Student: The target is a Tox-MPTase4 domain-containing protein from Flavobacteriaceae: MIKNSTELIAFHEMSHVKHFEEVGEVVYKNLKDLDKEMYVWKQILNNRSKWTKVELNDALKSINRLRVKKYDLEPIKIK
The starting nanobody is: QVQLQESGGGLVQAGGSLRLSCAVSGISVSKASVYWYRQAPGKQRELVAIIALLGDPVYADSAKGRFTISRDNTKNTVYLQMDNLKPEDTAVYYCNAQGPIADYWGQGTQVTVSS

This is the structural model for those sequences.
Amino acid sequence: MIKNSTELIAFHEMSHVKHFEEVGEVVYKNLKDLDKEMYVWKQILNNRSKWTKVELNDALKSINRLRVKKYDLEPIKIK
Amino acid sequence: QVQLQESGGGLVQAGGSLRLSCAVSGISVSKASVYWYRQAPGKQRELVAIIALLGDPVYADSAKGRFTISRDNTKNTVYLQMDNLKPEDTAVYYCNAQGPIADYWGQGTQVTVSS
């Protein structure tokens, strides 16, 4: 059984659209995947009352996988 | 606490130059992406330039070739050098620092370009 929220997935994709609309095509195409996913992470966090702890933790793990594995950055910690 | 303070705005003639500063406290600019936005009266806020955490600066079409974003880690400050200014560059300019938990905004600085 898939545990991911359908609403969180849709919000994730809509956040990418919002980012594209905000910065425009030329800028968006020149951003790294990290910048794009960090924008989405912040949108999720800014709307944290919509999410369960499990959903928020899944989003956190996802952004931290990108930060740590690909970019050797410190993981984000929330509390 | 994180604070951003823009400065360097003012009145300038078309063709002139200004350098905006975004002084940051509470986080290191070396560990954040910093955006410059502007908003003219009656218009939507628009992106001007990004100095990303990783990679080269990115510019909106309206800024390319005229504006330069830079970072000074020792002063914890991001600059927007604006050359060959035009009346359509008249706006309130805002810096926005993208931290891992939150985004932070300055109060804005007014740039007015007279013809």

Tutor: Every structure here, and every gain, loss or neutral result, is a computational estimate rather than a measurement.

Student: Should the binder's A52→N variant bind worse than the starting design?

Tutor: No, it is predicted to bind far better and becomes the running best. In CDR2, alanine only grazes target D35, whereas asparagine's amide packs against it and forms a hydrogen bond. Binder L53 also gains packing on target L34, and binder D56 a salt bridge to target K32, so the whole loop may sit better.

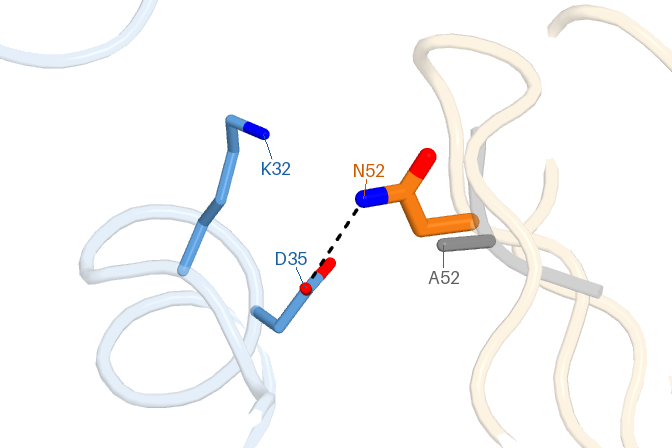
A52→N beside target K32 and D35, with the old side chain gray, the new one orange and target residues blue. Throughout, dashed lines are the polar contacts of just the one model drawn; the text goes by what most predictions agree on, which may be fewer bonds.

Student: Do G99→A and I101→E together leave affinity intact?

Tutor: No, predicted affinity drops. In CDR3, position 99 loses its backbone hydrogen bond to target K42, and glutamate hardly reaches target L45, where isoleucine packs. New contacts with target H19 and M38 apparently don't compensate. Neither swap can be blamed alone.

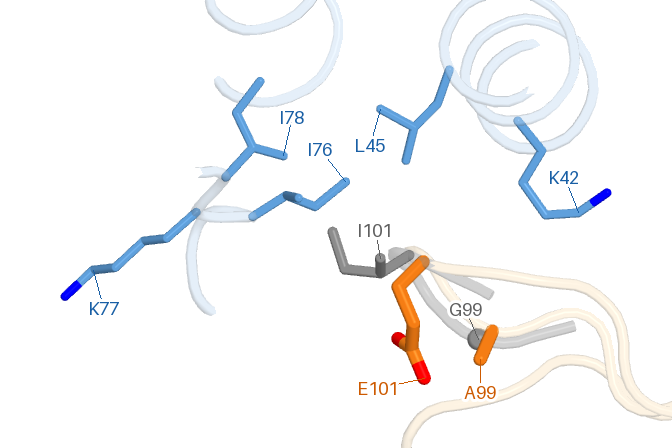
G99→A and I101→E near target K42, L45 and I76.

Student: Does V58→S lose or gain affinity?

Tutor: It is predicted to lose a great deal. This CDR2 valine rests against target V27, N30 and L31; with serine, no reliable binding arrangement emerges. A small polar group probably covers that largely nonpolar patch poorly.

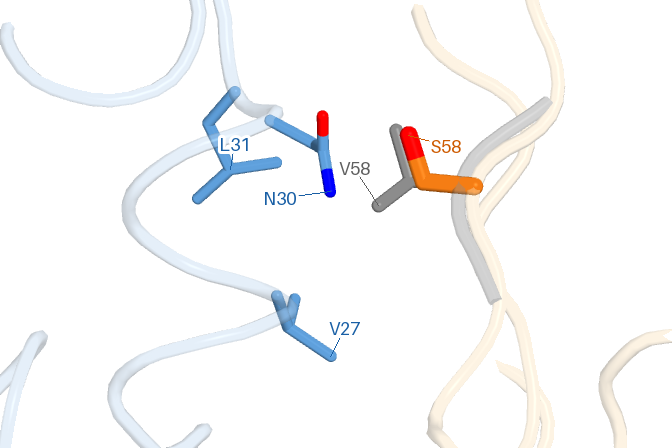
V58→S overlaid on the earlier pose, near target V27, N30 and L31.

Student: Which direction does binding move with I101→R?

Tutor: Sharply downward in the prediction. Isoleucine lies against target L45, while the arginine variant cannot be placed with confidence. A positive charge may be unwelcome beside that leucine and the target's nearby K42 and K77.

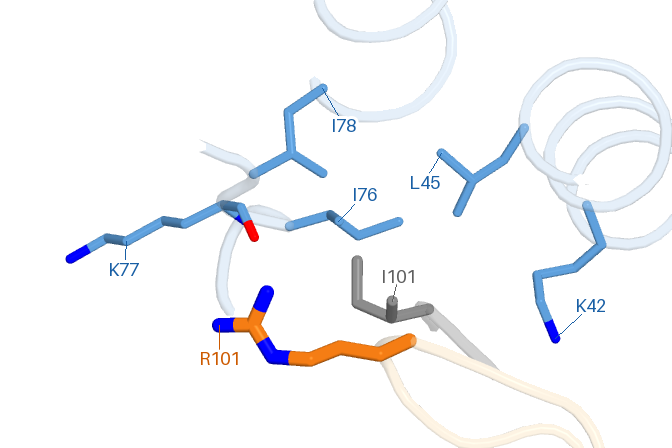
I101→R overlaid on the earlier pose, near target K42, L45 and K77.

Student: Should I50→E bind worse than the running best?

Tutor: Yes, it is expected to bind far worse, with no dependable pose. This CDR2 isoleucine only brushes target V27 and L31, but burying a charge beside them would probably be costly.

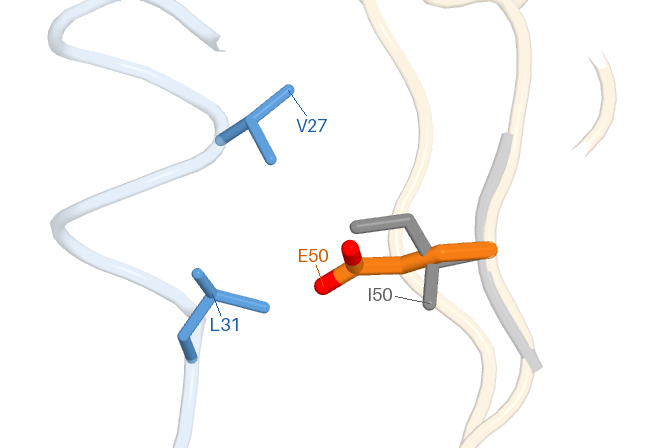
I50→E overlaid on the earlier pose, near target V27 and L31.

Student: Does G99→R preserve affinity?

Tutor: No, computed affinity falls steeply. Glycine's backbone hydrogen-bonds to target K42, whereas the variant has no convincing placement. Arginine may crowd the loop or repel that lysine.

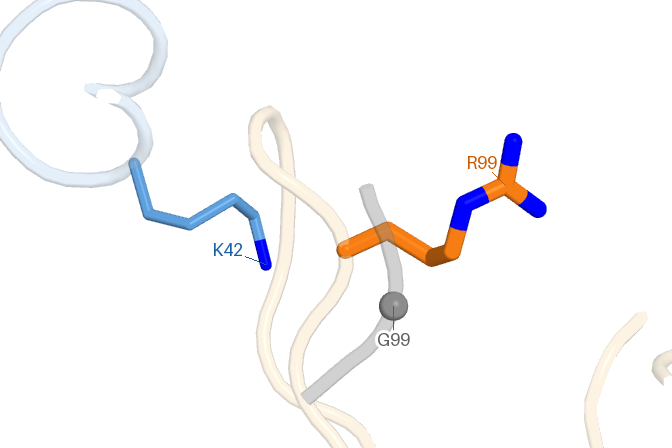
G99→R overlaid on the earlier pose, near target K42.

Student: Is affinity lost or gained with L54→G?

Tutor: Lost, by the prediction. This CDR2 leucine packs against target K32, L34 and Y71. Glycine has no side chain to fill that space and keeps no stable contact.

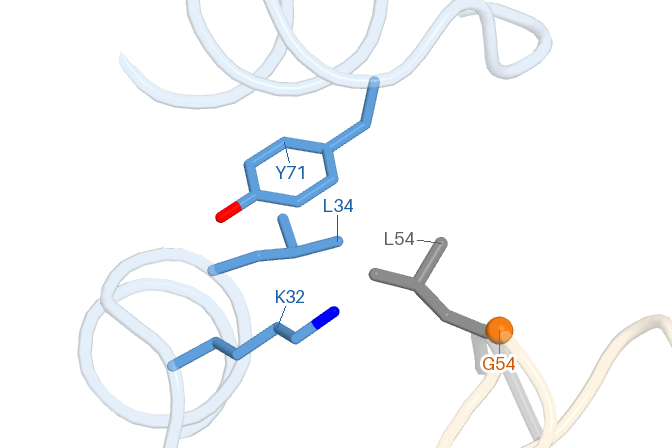
L54→G beside target K32, L34 and Y71.

Student: Where does I101→G take binding?

Tutor: Far downward in the model, leaving no trustworthy pose. Glycine removes the side chain that meets target L45 and may loosen CDR3. Added charge therefore cannot be this position's only problem.

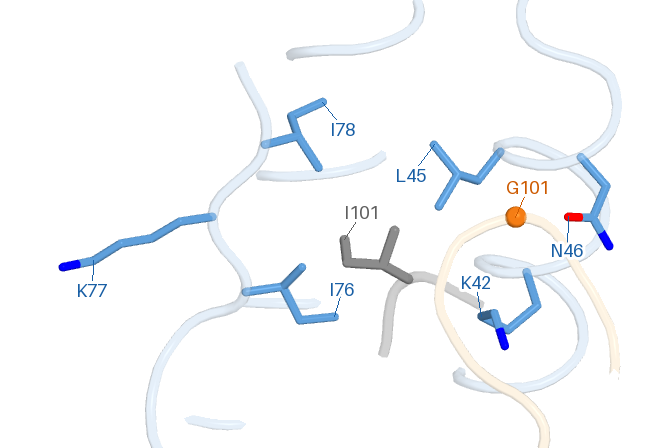
I101→G overlaid on the earlier pose, near target K42, L45 and I76.

Student: Should Y59→N weaken binding?

Tutor: No, predicted binding is about the same. Both residues at this CDR2 position merely skim target V26 and V27, so little seems at stake. The running best still carries only A52→N.

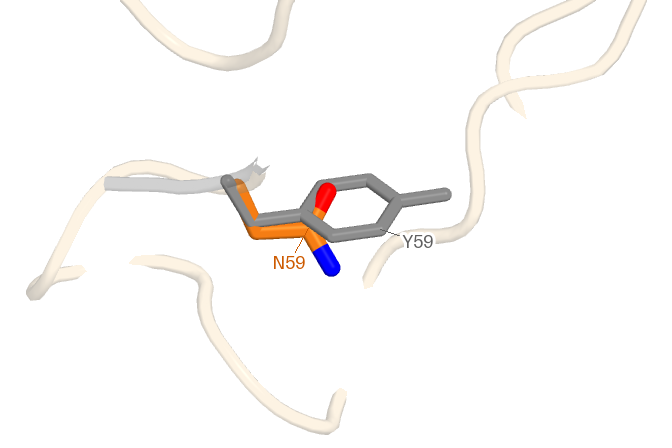
Y59→N, with no target residue close enough to draw.

Student: Does D56→W leave affinity intact?

Tutor: Yes, modelled affinity holds, though the swap isn't kept. This CDR2 position trades its salt bridge with target K32 for packing on that lysine and a hydrogen bond to the target's N30 backbone. Binder L54 loses its packing on K32, and the changes seem to cancel.

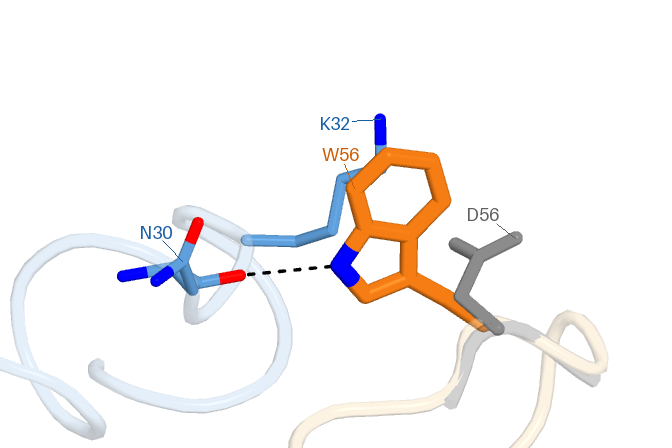
D56→W beside target N30 and K32.

Student: Does the variant with Q98→L and D103→E lose or gain affinity?

Tutor: It gains predicted affinity, and both CDR3 swaps join the running best. Glutamine scarcely meets target K42, while leucine packs on it and on target Y39. The longer glutamate keeps aspartate's salt bridge to K42 and adds packing. Binder Y35 also gains a hydrogen bond to target H19 and packing on target V23, although binder G99 loses its bond to K42 and binder I101 its packing on target L45. Closer packing around the lysine may explain the gain, but the credit can't be divided.

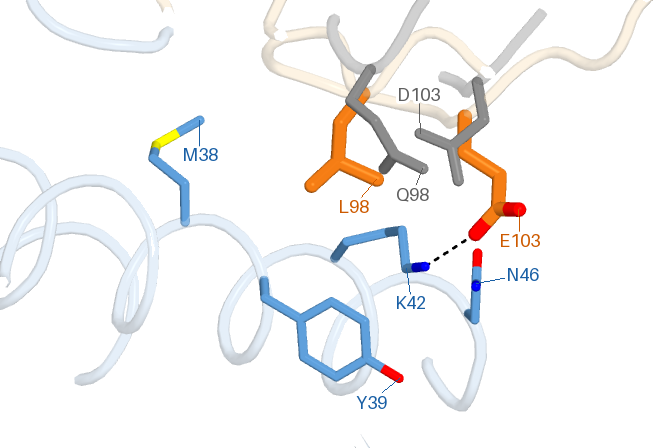
Q98→L and D103→E beside target M38, Y39, K42 and N46.

Student: Which way does binding move with L53→F?

Tutor: Steeply downward, the prediction says. In CDR2, leucine packs on target L34, and phenylalanine additionally reaches target D35, Y71 and L73. However, binder L54 loses target L34, and binder D61 loses target V26. The ring may displace its neighbours, though the contacts don't fully explain so large a drop.

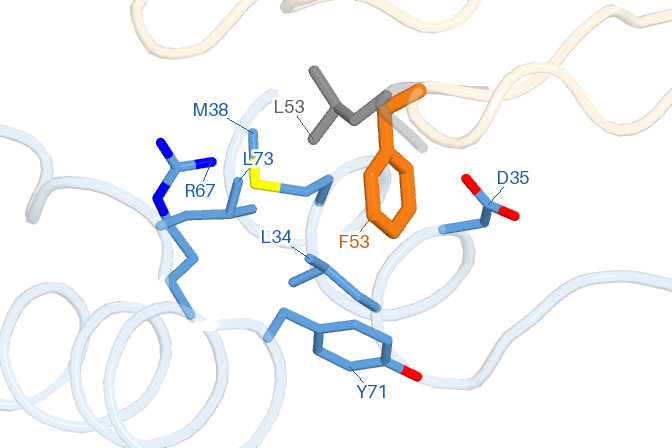
L53→F beside target L34, D35, Y71 and L73.

Student: Should D56→E bind worse than the running best?

Tutor: No, it is expected to bind about equally, and aspartate stays. Either acid forms the salt bridge with target K32, and glutamate's extra packing there brings no evident benefit.

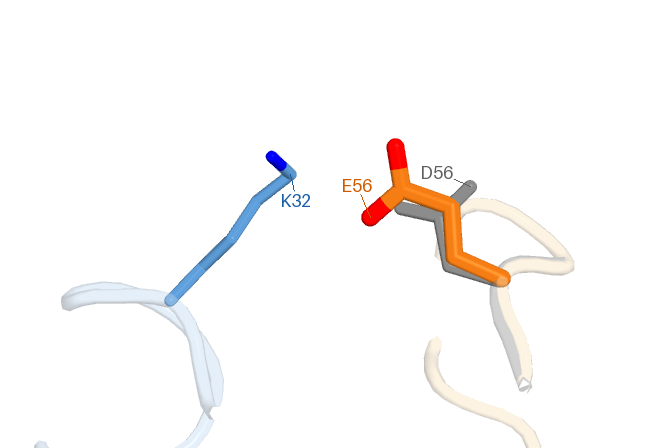
D56→E beside target K32.

Student: Does affinity hold with S33→H?

Tutor: No, computed affinity drops. This CDR1 serine hardly meets target D35, whereas histidine hydrogen-bonds to it and packs on it and target M38. Despite further gains elsewhere, binder Y35 loses target H19 and V23, and binder L98 loses target Y39. The bulkier residue may shift the binder off more valuable contacts.

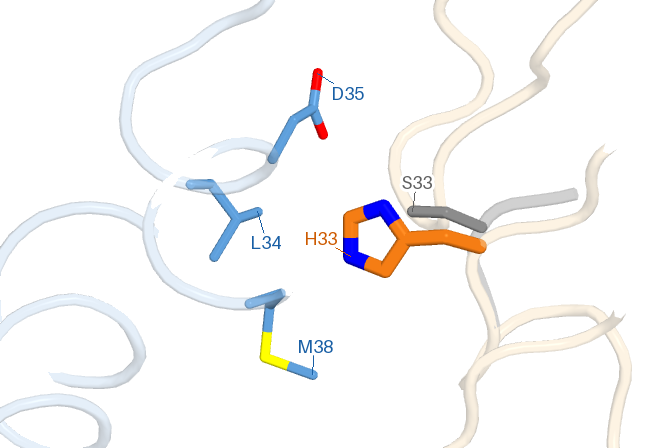
S33→H beside target L34, D35 and M38.

Student: Do Y35→R and I50→V together lose or gain affinity?

Tutor: They lose heavily in the prediction. In CDR1, arginine gives up tyrosine's hydrogen bond to target H19 and packing on target V23, only grazing target E22. Binder I50 packs on target V27 and L31 in the running best, but the shorter valine just brushes V27. Either loss could matter.

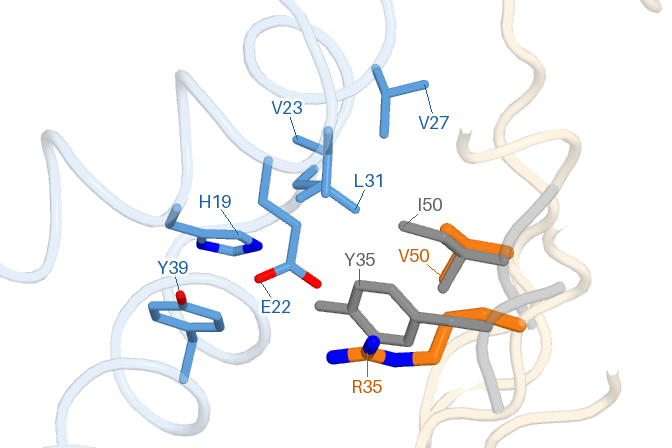
Y35→R and I50→V near target H19, E22, V23, V27 and L31.

Student: Which direction does binding move with N52→G?

Tutor: Upward in the prediction, making this the running best. Glycine gives up asparagine's hydrogen bond and packing with target D35, but the backbone of binder L53 now bonds to that aspartate. Binder D56 trades its salt bridge with target K32 for packing and sits near the like-charged D35, so the contacts only partly explain the gain. Asparagine's bond is evidently dispensable. Perhaps glycine's flexibility lets the backbone take over in a way alanine doesn't allow.

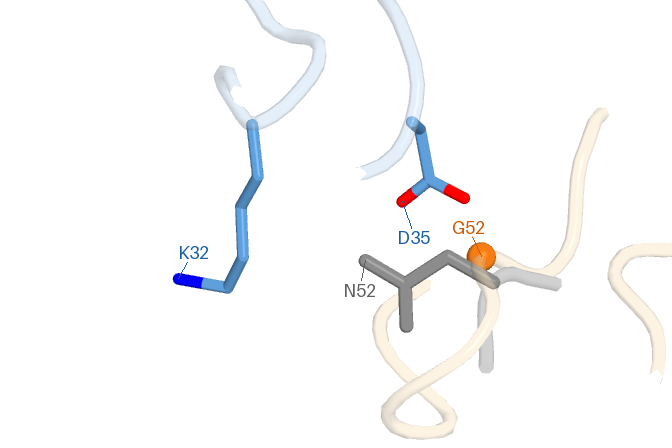
N52→G beside target K32 and D35.

Student: Which design is best overall?

Tutor: The one carrying A52→G, Q98→L and D103→E, predicted to bind far better than the start, with a confidently modelled interface: QVQLQESGGGLVQAGGSLRLSCAVSGISVSKASVYWYRQAPGKQRELVAIIGLLGDPVYADSAKGRFTISRDNTKNTVYLQMDNLKPEDTAVYYCNALGPIAEYWGQGTQVTVSS

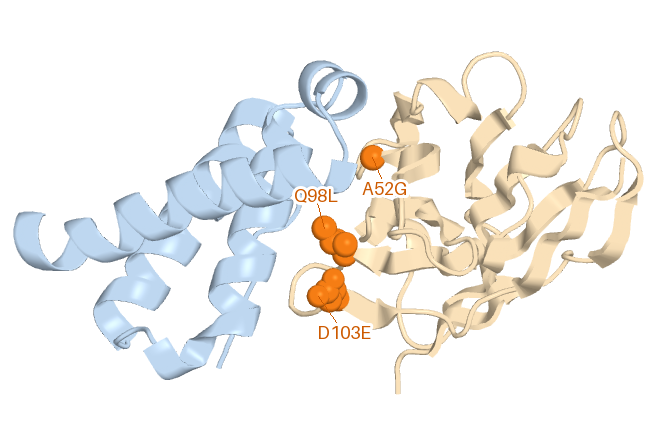
The final complex, with the target pale blue, the binder pale orange and side chains that differ from the start as orange spheres.

Student: What does this target want from a binder?

Tutor: The predictions favor nonpolar cover for target V23, V27 and L31, supplied by binder L47, I50 and V58, with binder Y35 bonding to target H19. They favor leucines at binder 53 and 54 against target L34, and a hydrogen bond to target D35, best achieved here through the backbone with glycine at binder 52. Around target K42, they favor binder L98 and E103 as a pair, while binder P100 engages target W41 and I76.

Binder positions 56 and 59 tolerate the swaps tried. The predictions argue against charge at binder 50, small residues at 54 or 58, added bulk at 33 or 53, and replacing G99 or I101. More contacts at one position can still mean weaker predicted binding overall.